# A nanobody interface on the RanBD1 domain of RanBP2

The target is RanBD1, a Ran-binding domain of the human E3 SUMO-protein ligase RanBP2. The site is a surface of β-strands and adjoining loops, and the binder is a 120-residue nanobody (VHH).

Target sequence: HFEPVVQMPEKVELVTGEEDEKVLYSQRVKLFRFDAEVSQWKERGLGNLKILKNEVNGKLRMLMRREQVLKVCANHWITTTMNLKPLSGSDRAWMWLASDFSDGDAKLEQLAAKFKTPELAEEFKQKFEECQRLLLD

Starting nanobody sequence: QLQLVESGGGLVQPGGSLRLSCEASGFTFSSSFMGWYRQAPGKQRELVAYIWLEGAASYADSVKGRFTISRDNAKNTVYLQMNSLRPEDTAIYYCAKPGISLSSPNNTYWGKGTPVTVSS

This is the structural model for those sequences.
């Protein structure tokens, strides 16, 4: 289902909550969430995974919206204790644990992002670790 | 070659305790999250507890506060401490390693299981 474009008001500014955040990283990825009930990775969405810095309070978060419907599918703080781990059997995926609030209340989720190339995955890791260092200031 | 070997099951009275162990080999254990599942007679296999790489854990509602999952990466072993056991906990308990594929189907590796019977 697609929201009809012709019903959008002329020249309406969309308020997404990102207006005071600087985009430090953005990359198109396929996002997965581990469903422990059935012991399976399930696809959550395709879109740009962003690292955003709030210029007012200095906090950093990951945010992702599914590209076609713009629904949030990842939304969580970056902390100095988070670790990106390689997913066995892939040269272009990272997995991590986060308290994600994309569905409203914070919930501990096991997330994975698959990048188009190993080089793009490595760039994400480098930027993520750079952002963690910023939090130590 | 991947192996998961459960041990520690047995017969125990209601209110009792058991500690299950699962020794893993054939993969990088410290890089894998692990789970305990159980299957009672005539029922589907169900999640009991799950543990992340650094020790964060989640539990089925039916076992919260009674069971504790833990891991020892130096011994390639995941544990399930089961306290305040009830007859409803009677099942075969399986250690599980999730498969590595992000594509469907996801091929979880299962151990052979260790039986637990809670009966007076």
């Amino acid at each position: 289902h697609f929201e009809p474009v012709v019903q959008m008001p002329e020249k309406v500014e969309l308020v997404t909550g990102e207006e005071d955040e600087k985009v430090l990283y953005s990359q198109r990825v396929k996002l997965f969430r581990f469903d422990a009930e059935v012991s399976q990775w399930k696809e959550r969405g395709l879109g740009n995974l962003k690292i955003l810095k709030n210029e007012v309070n200095g906090k950093l978060r990951m945010l992702m919206r599914r590209e076609q419907v713009l629904k949030v599918c990842a939304n969580h703080w970056i902390t100095t204790t988070m670790n990106l781990k390689p997913l066995s059997g892939s040269d272009r995926a990272w997995m991590w644990l986060a308290s994600d609030f994309s569905d409203g209340d914070a919930k501990l989720e096991q997330l994975a992002a698959k990048f188009k190339t190993p080089e793009l995955a490595e760039e994400f890791k480098q930027k993520f670790e750079e952002c963690q260092r910023l939090l130590l200031d | 070659q991947l192996q998961l070997v459960e041990s520690g099951g047995g017969l125990v009275q209601p209110g009792g305790s058991l500690r299950l162990s699962c020794e893993a080999s054939g993969f990088t254990f410290s890089s894998s999250f692990m789970g305990w599942y159980r299957q009672a007679p005539g029922k589907q296999r169900e999640l009991v507890a799950y543990i992340w790489l650094e020790g964060a854990a989640s539990y089925a509602d039916s076992v919260k506060g009674r069971f504790t999952i833990s891991r020892d990466n130096a011994k390639n072993t995941v544990y399930l401490q089961m306290n305040s056991l009830r007859p409803e906990d009677t099942a075969i308990y399986y250690c599980a390693k999730p498969g590595i594929s992000l594509s469907s189907p996801n091929n979880t590796y299962w151990g052979k299981g260790t039986p637990v019977t809670v009966s007076s």

Numbering is sequential along each chain and follows no antibody scheme. The target's strands present a hydrophobic patch that includes Phe32, Phe34, Trp41, Met95 and Leu97. The site also holds the polar residues Ser39, Gln40 and Gln110 and the positively charged Lys30, Lys85 and Lys114. The starting nanobody meets this surface with all three CDRs and part of its framework.

Every structure and binding effect described here is computed, not measured. Each variant is made from the running best and compared with it. Substitutions, always in the nanobody, come in pairs, so their individual contributions can only be inferred.

## The target's Phe34 patch and Ser39–Gln40 segment

The W52F and T108P changes together seem to help predicted binding. Nanobody Phe52 still rests against target Gln110 but lacks the tryptophan's contact with Leu97. Nanobody Pro108 gives up the threonine's hydrogen bonds to target Ser39 and lies against both Ser39 and Gln40, which gain hydrogen bonds to nanobody Tyr50 and the Asn106 backbone, respectively. Proline may hold CDR3 in a shape that suits this segment. The variant becomes the running best.

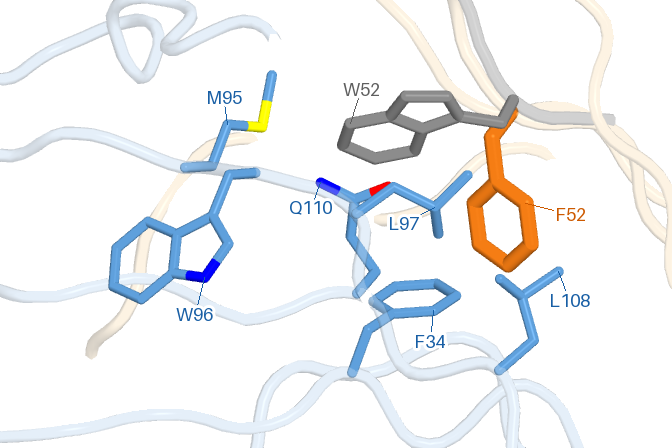
W52F, with the old side chain in gray, the new one in orange and target residues, including Phe34, Leu97 and Gln110, in blue. Each close-up shows one of several predicted models, with close polar atoms joined by dashes; the text counts only contacts that most of the models share.

For F33S with P98Y, the predicted effect on binding is strongly unfavorable. In the running best, nanobody Phe33 nestles among target Phe34, Trp41, Met95 and Gln110, and nanobody Pro98 also meets Phe34. The variant cannot be placed reliably, so its contacts are unknown. Serine plausibly leaves the hydrophobic patch uncovered while tyrosine crowds it.

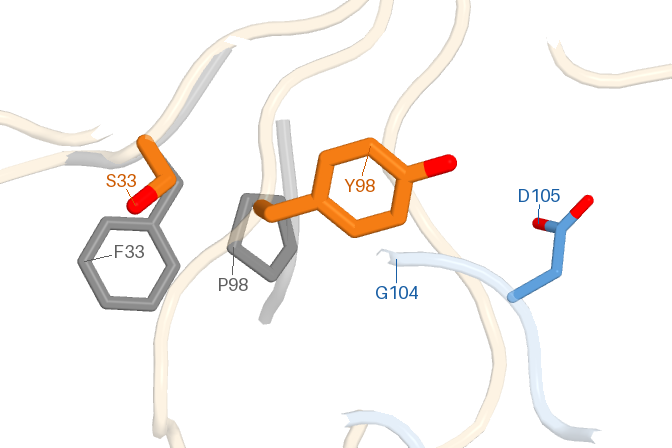
F33S and P98Y, with the old nanobody superposed on the new pose and target Gly104 and Asp105 drawn.

Once S58I and P98A are made, the modelled interaction with the target is strengthened. Nanobody Ala98 retains the contact with target Phe34, and Ile58 grazes target Ala36 and Leu108, where serine had no lasting partner. Nanobody Tyr50 and Phe52 now settle against target Ser39 and Phe34, respectively, and nanobody Glu54 hydrogen-bonds to target Asn83, suggesting a closer seating of CDR2. Both substitutions are carried forward.

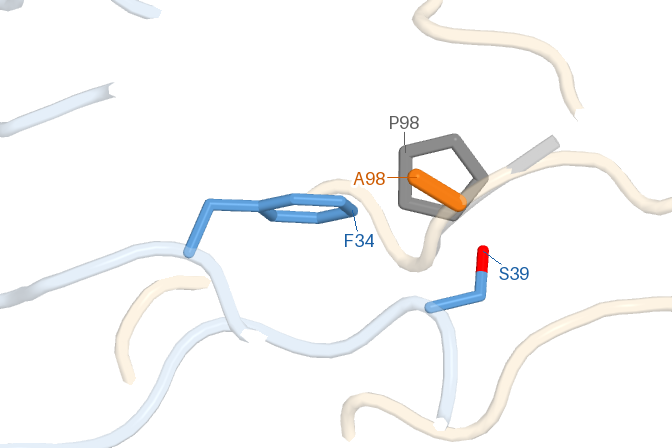
P98A beside target Phe34 and Ser39.

The variant with F33V and N106F shows a large loss of predicted affinity. It removes the nanobody's Phe33 ring from the hydrophobic patch, along with the Asn106 amide that hydrogen-bonds to target Gln40 and the Trp41 backbone. No trustworthy pose emerges, and either loss could be responsible.

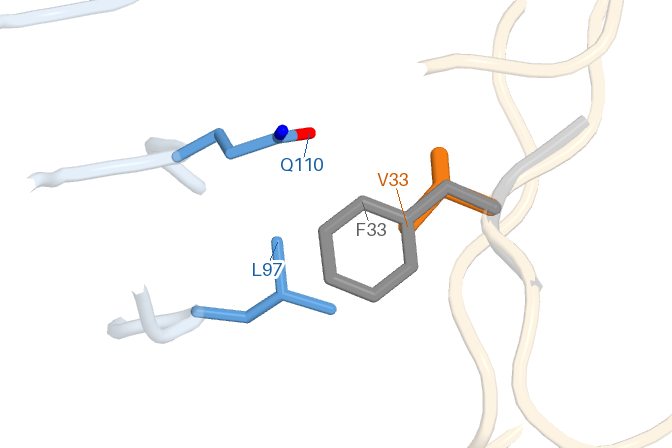
F33V, with the old nanobody overlaid on the new pose and target Leu97 and Gln110 drawn.

The N106I and P108Q changes appear to hurt predicted binding. Nanobody Ile106 only brushes target Gln40, and its side chain cannot reproduce the asparagine's hydrogen bonds. Nanobody Gln108 bonds to the backbone of target Val38 in place of the proline's contacts with Ser39 and Gln40. Nanobody Asn107 also loses its bond to Gln40, so a disrupted polar network is a likely explanation.

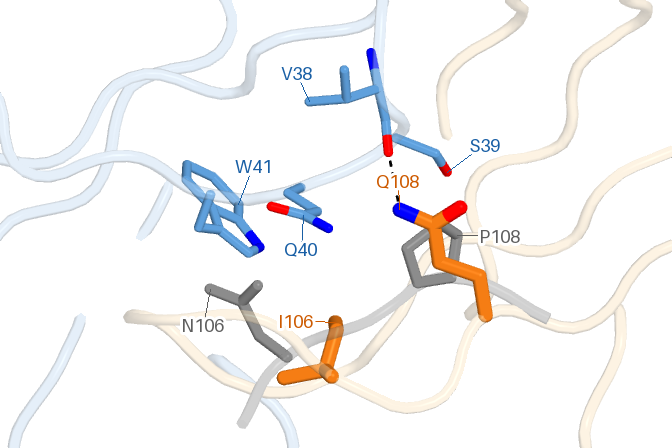
N106I and P108Q along target Val38, Ser39, Gln40 and Trp41.

For A98F with P108T, the computed effect is highly unfavorable for binding. Nanobody Ala98 previously meets target Phe34, and Pro108 meets target Ser39 and Gln40, but the new pose is too uncertain to interpret. As with the earlier tyrosine, an aromatic ring may be too large for position 98.

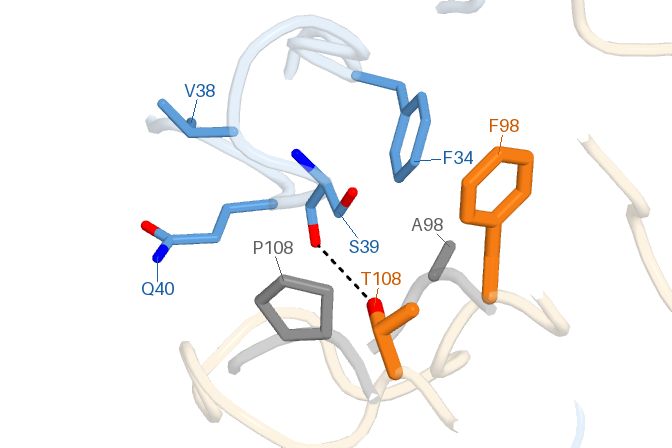
A98F and P108T with target Phe34, Val38, Ser39 and Gln40.

With F33Q and A98N in place, the predicted interaction is undermined. Nanobody Gln33 hydrogen-bonds to target Gln110 but abandons the ring's contacts with Phe34, Trp41 and Met95. Nanobody Asn98 touches target Phe34 and Ser39, while nanobody Tyr50 loses its hold on Ser39. A hydrogen bond is probably poor compensation for the lost hydrophobic burial.

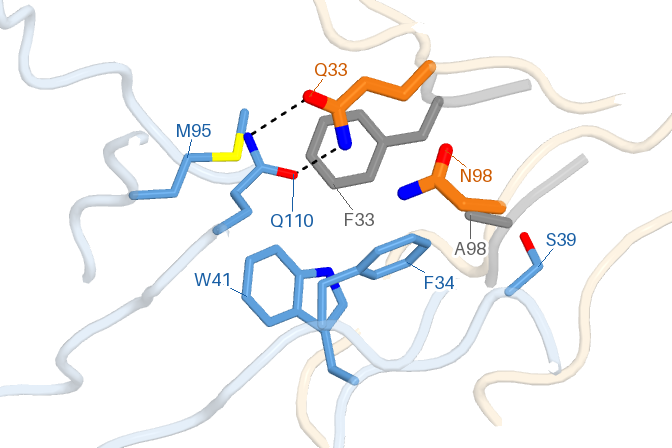
F33Q and A98N among target Phe34, Ser39, Trp41, Met95 and Gln110.

## CDR2 and the target's lysines

The variant carrying Y50Q and K97T suffers a steep drop in predicted affinity. Nanobody Tyr50 spans target Phe34, Ala36 and Ser39 and hydrogen-bonds to the serine, whereas Gln50 keeps only Ala36. Nanobody Thr97, like the lysine before it, just reaches target Ser39. The contacts point toward the missing tyrosine, although an effect of position 97 on CDR3 shape cannot be excluded.

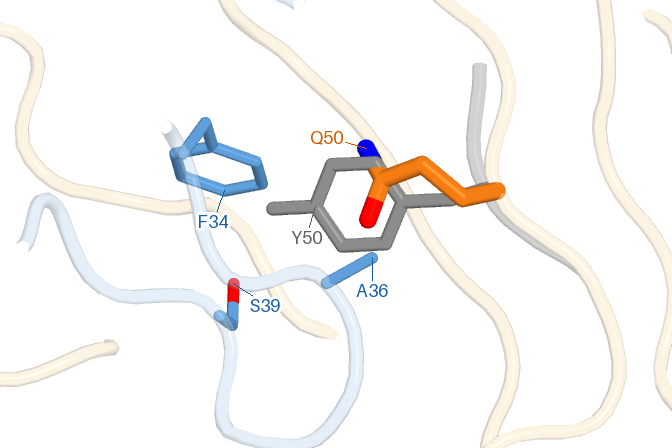
Y50Q beside target Phe34, Ala36 and Ser39.

The S31D and S103E changes seem to improve modelled binding. Neither serine engages the target consistently. Nanobody Asp31 now hydrogen-bonds to target Ser88, and nanobody Glu103 lies against target Phe32 while forming salt bridges with Lys30 and Lys114. Glutamate appears to offer both the reach and the charge that these lysines favor. This variant is the new running best.

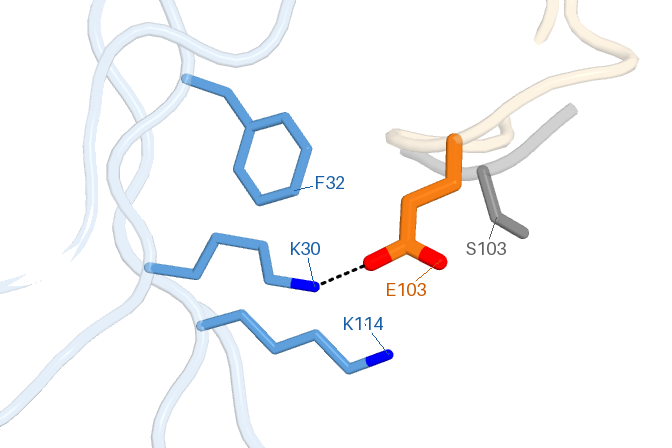
S103E with target Lys30, Phe32 and Lys114.

For F52W with L53Y, the expected effect on binding is markedly unfavorable. Both new side chains hydrogen-bond to target Gln110, and nanobody Tyr53 adds target Lys85 to the leucine's contact with Met95. However, position 52 loses target Phe34, and nanobody Glu54 loses its salt bridge to target Lys85 and its hydrogen bond to Asn83. The bulkier side chains may shift CDR2 out of position.

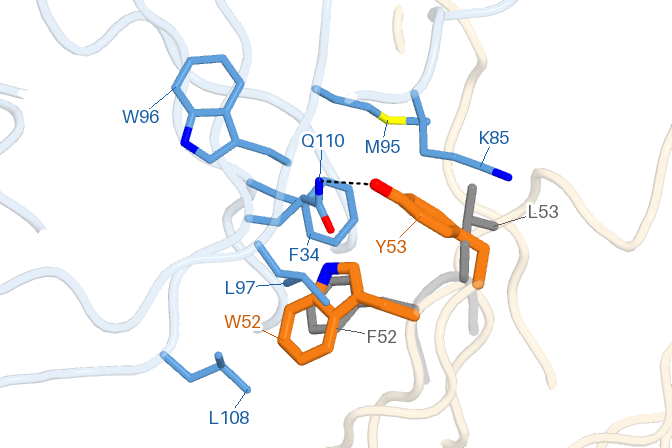
F52W and L53Y among target Phe34, Lys85, Met95, Leu97 and Gln110.

## CDR3 and the surrounding hydrophobic surface

Once E103S and P108N are introduced, the computed interaction is greatly weakened. Nanobody Ser103 forfeits the salt bridges and the contact with target Phe32, retaining only a glancing approach to Lys114. Nanobody Asn108 hydrogen-bonds to target Val38 and Ser39, but target Gln40 loses the proline contact and hydrogen bonds from nanobody Asn106 and Asn107. The new bonds apparently do not offset these losses.

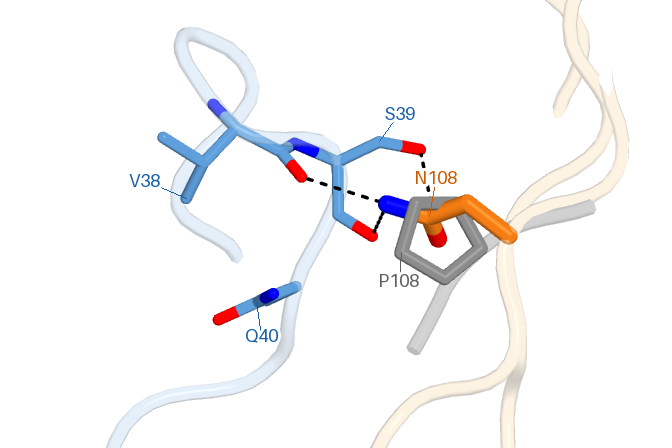
P108N beside target Val38, Ser39 and Gln40.

The F33I and L102I variant gives a large loss of predicted affinity. Of the phenylalanine's target partners, nanobody Ile33 keeps only Phe34, and nanobody Tyr50 also disengages from target Ser39. Nanobody Ile102 preserves the contacts with target Phe32, Trp41 and Leu87, exchanging Ala112 for Lys114. The greater change is at position 33, which suggests that hydrophobicity alone cannot replace a broad, flat ring.

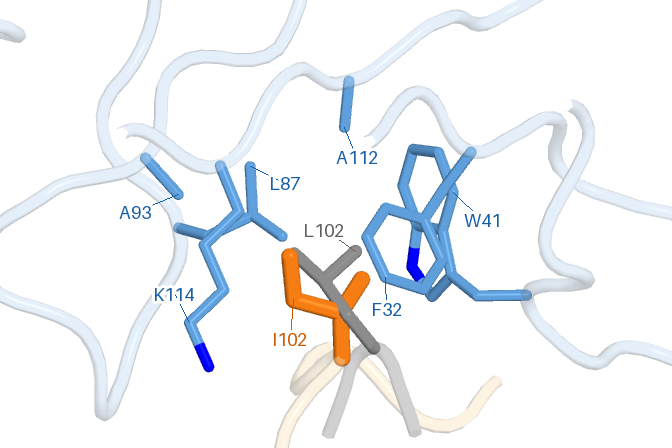
L102I among target Phe32, Trp41, Leu87, Ala112 and Lys114.

The E103L and P108T changes seem to hurt predicted binding severely. Nanobody Leu103 leans on target Lys114 but has no charge to pair with it or with Lys30. Nanobody Thr108 bonds to the backbone of target Val38 and Ser39 but lacks the proline's contact with Gln40, and the nanobody's Asn106 side chain loses its hydrogen bonds. The resemblance to E103S with P108N supports a role for the charge, the proline or both.

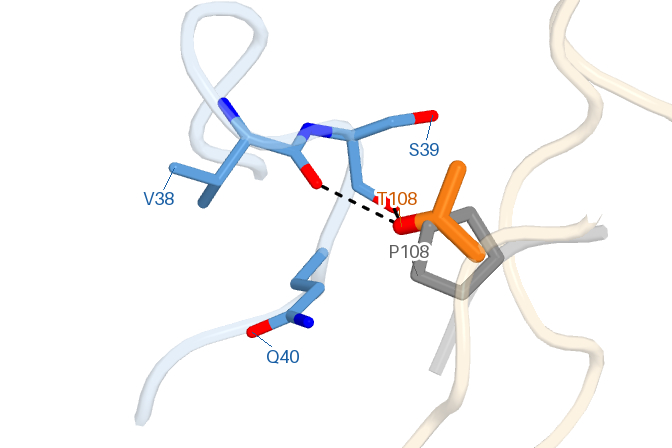
P108T beside target Val38, Ser39 and Gln40.

For F52W with A56D, the modelled effect on binding is strongly unfavorable. Nanobody Trp52 keeps the phenylalanine's target partners, while Asp56 presses against target Leu97 and Leu108, which alanine only skims. Placing a carboxylate against leucines is probably costly, and tryptophan may alter how the nanobody sits. Elsewhere, nanobody Glu103 loses its contacts with target Lys30 and Phe32.

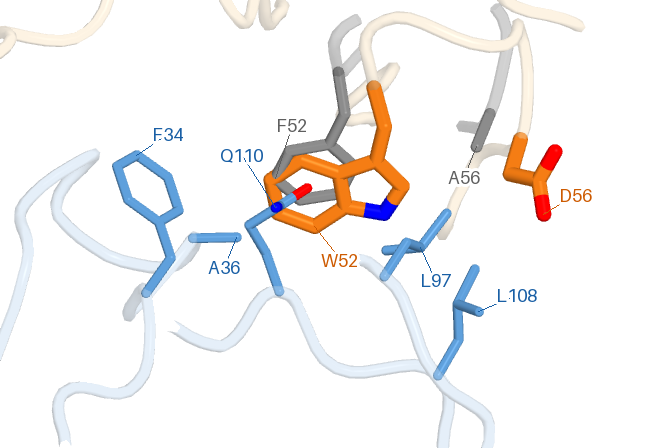
F52W and A56D with target Phe34, Ala36, Leu97, Leu108 and Gln110.

After S104G and N107D are made, the predicted interaction is weakened. Nanobody position 104 has no stable target contact before or after, and Asp107 preserves the hydrogen bond to target Gln40, so the local contacts do not explain the result. Glycine may loosen the loop, since nanobody Leu102 loses target Ala112 and nanobody Glu103 loses target Lys30 and Phe32.

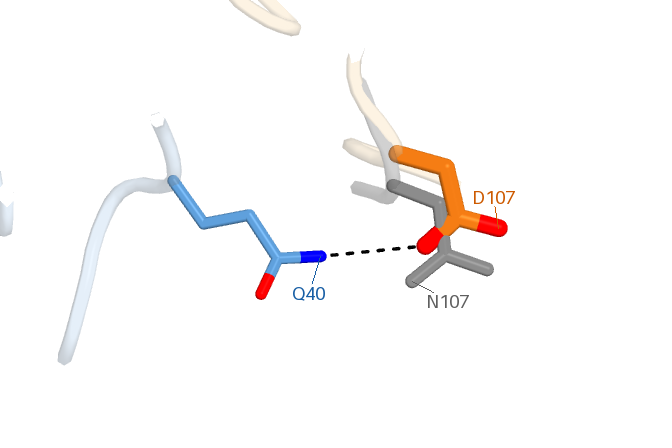
N107D beside target Gln40.

## The interface as a whole

The best design overall carries S31D, W52F, S58I, P98A, S103E and T108P. It is predicted to bind far better than the starting nanobody, and its interface is modelled with confidence.

Final nanobody sequence: QLQLVESGGGLVQPGGSLRLSCEASGFTFSDSFMGWYRQAPGKQRELVAYIFLEGAAIYADSVKGRFTISRDNAKNTVYLQMNSLRPEDTAIYYCAKAGISLESPNNPYWGKGTPVTVSS

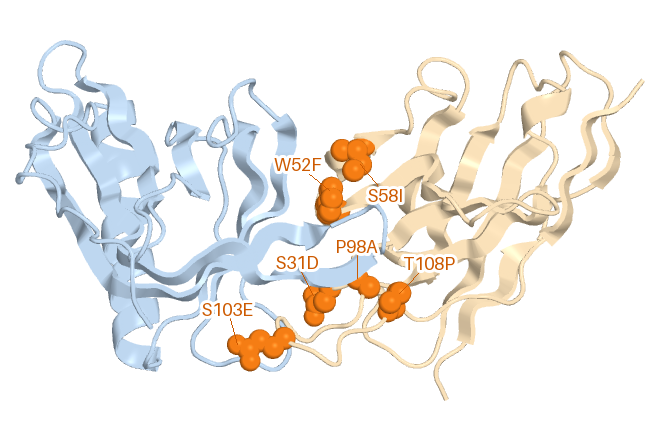
The final complex, with the target in pale blue, the nanobody in pale orange and side chains that differ from the start as orange spheres.

The predictions favor an aromatic center, with nanobody Phe33, Tyr50 and Phe52 gathered around target Phe34 and a small residue such as alanine at position 98. Nanobody Leu102 extends the hydrophobic cover to target Phe32, Trp41 and Leu87. Around this center they favor acidic side chains with specific partners: nanobody Glu103 for target Lys30 and Lys114, Glu54 for target Lys85, and Asp31 for target Ser88. Along target Ser39 to Trp41, they favor nanobody asparagines at 106 and 107 followed by proline at 108.

With the caveat that no substitution is tested alone, the predictions argue against removing the nanobody's rings at 33 or 50, its charge at 103 or its amide at 106. They also disfavor an aromatic residue at 98, added bulk at 52 and 53, and a carboxylate at 56 facing the target's leucines. Variants that gain hydrogen bonds while giving up the Phe33 ring or the salt bridges are consistently predicted to bind less well.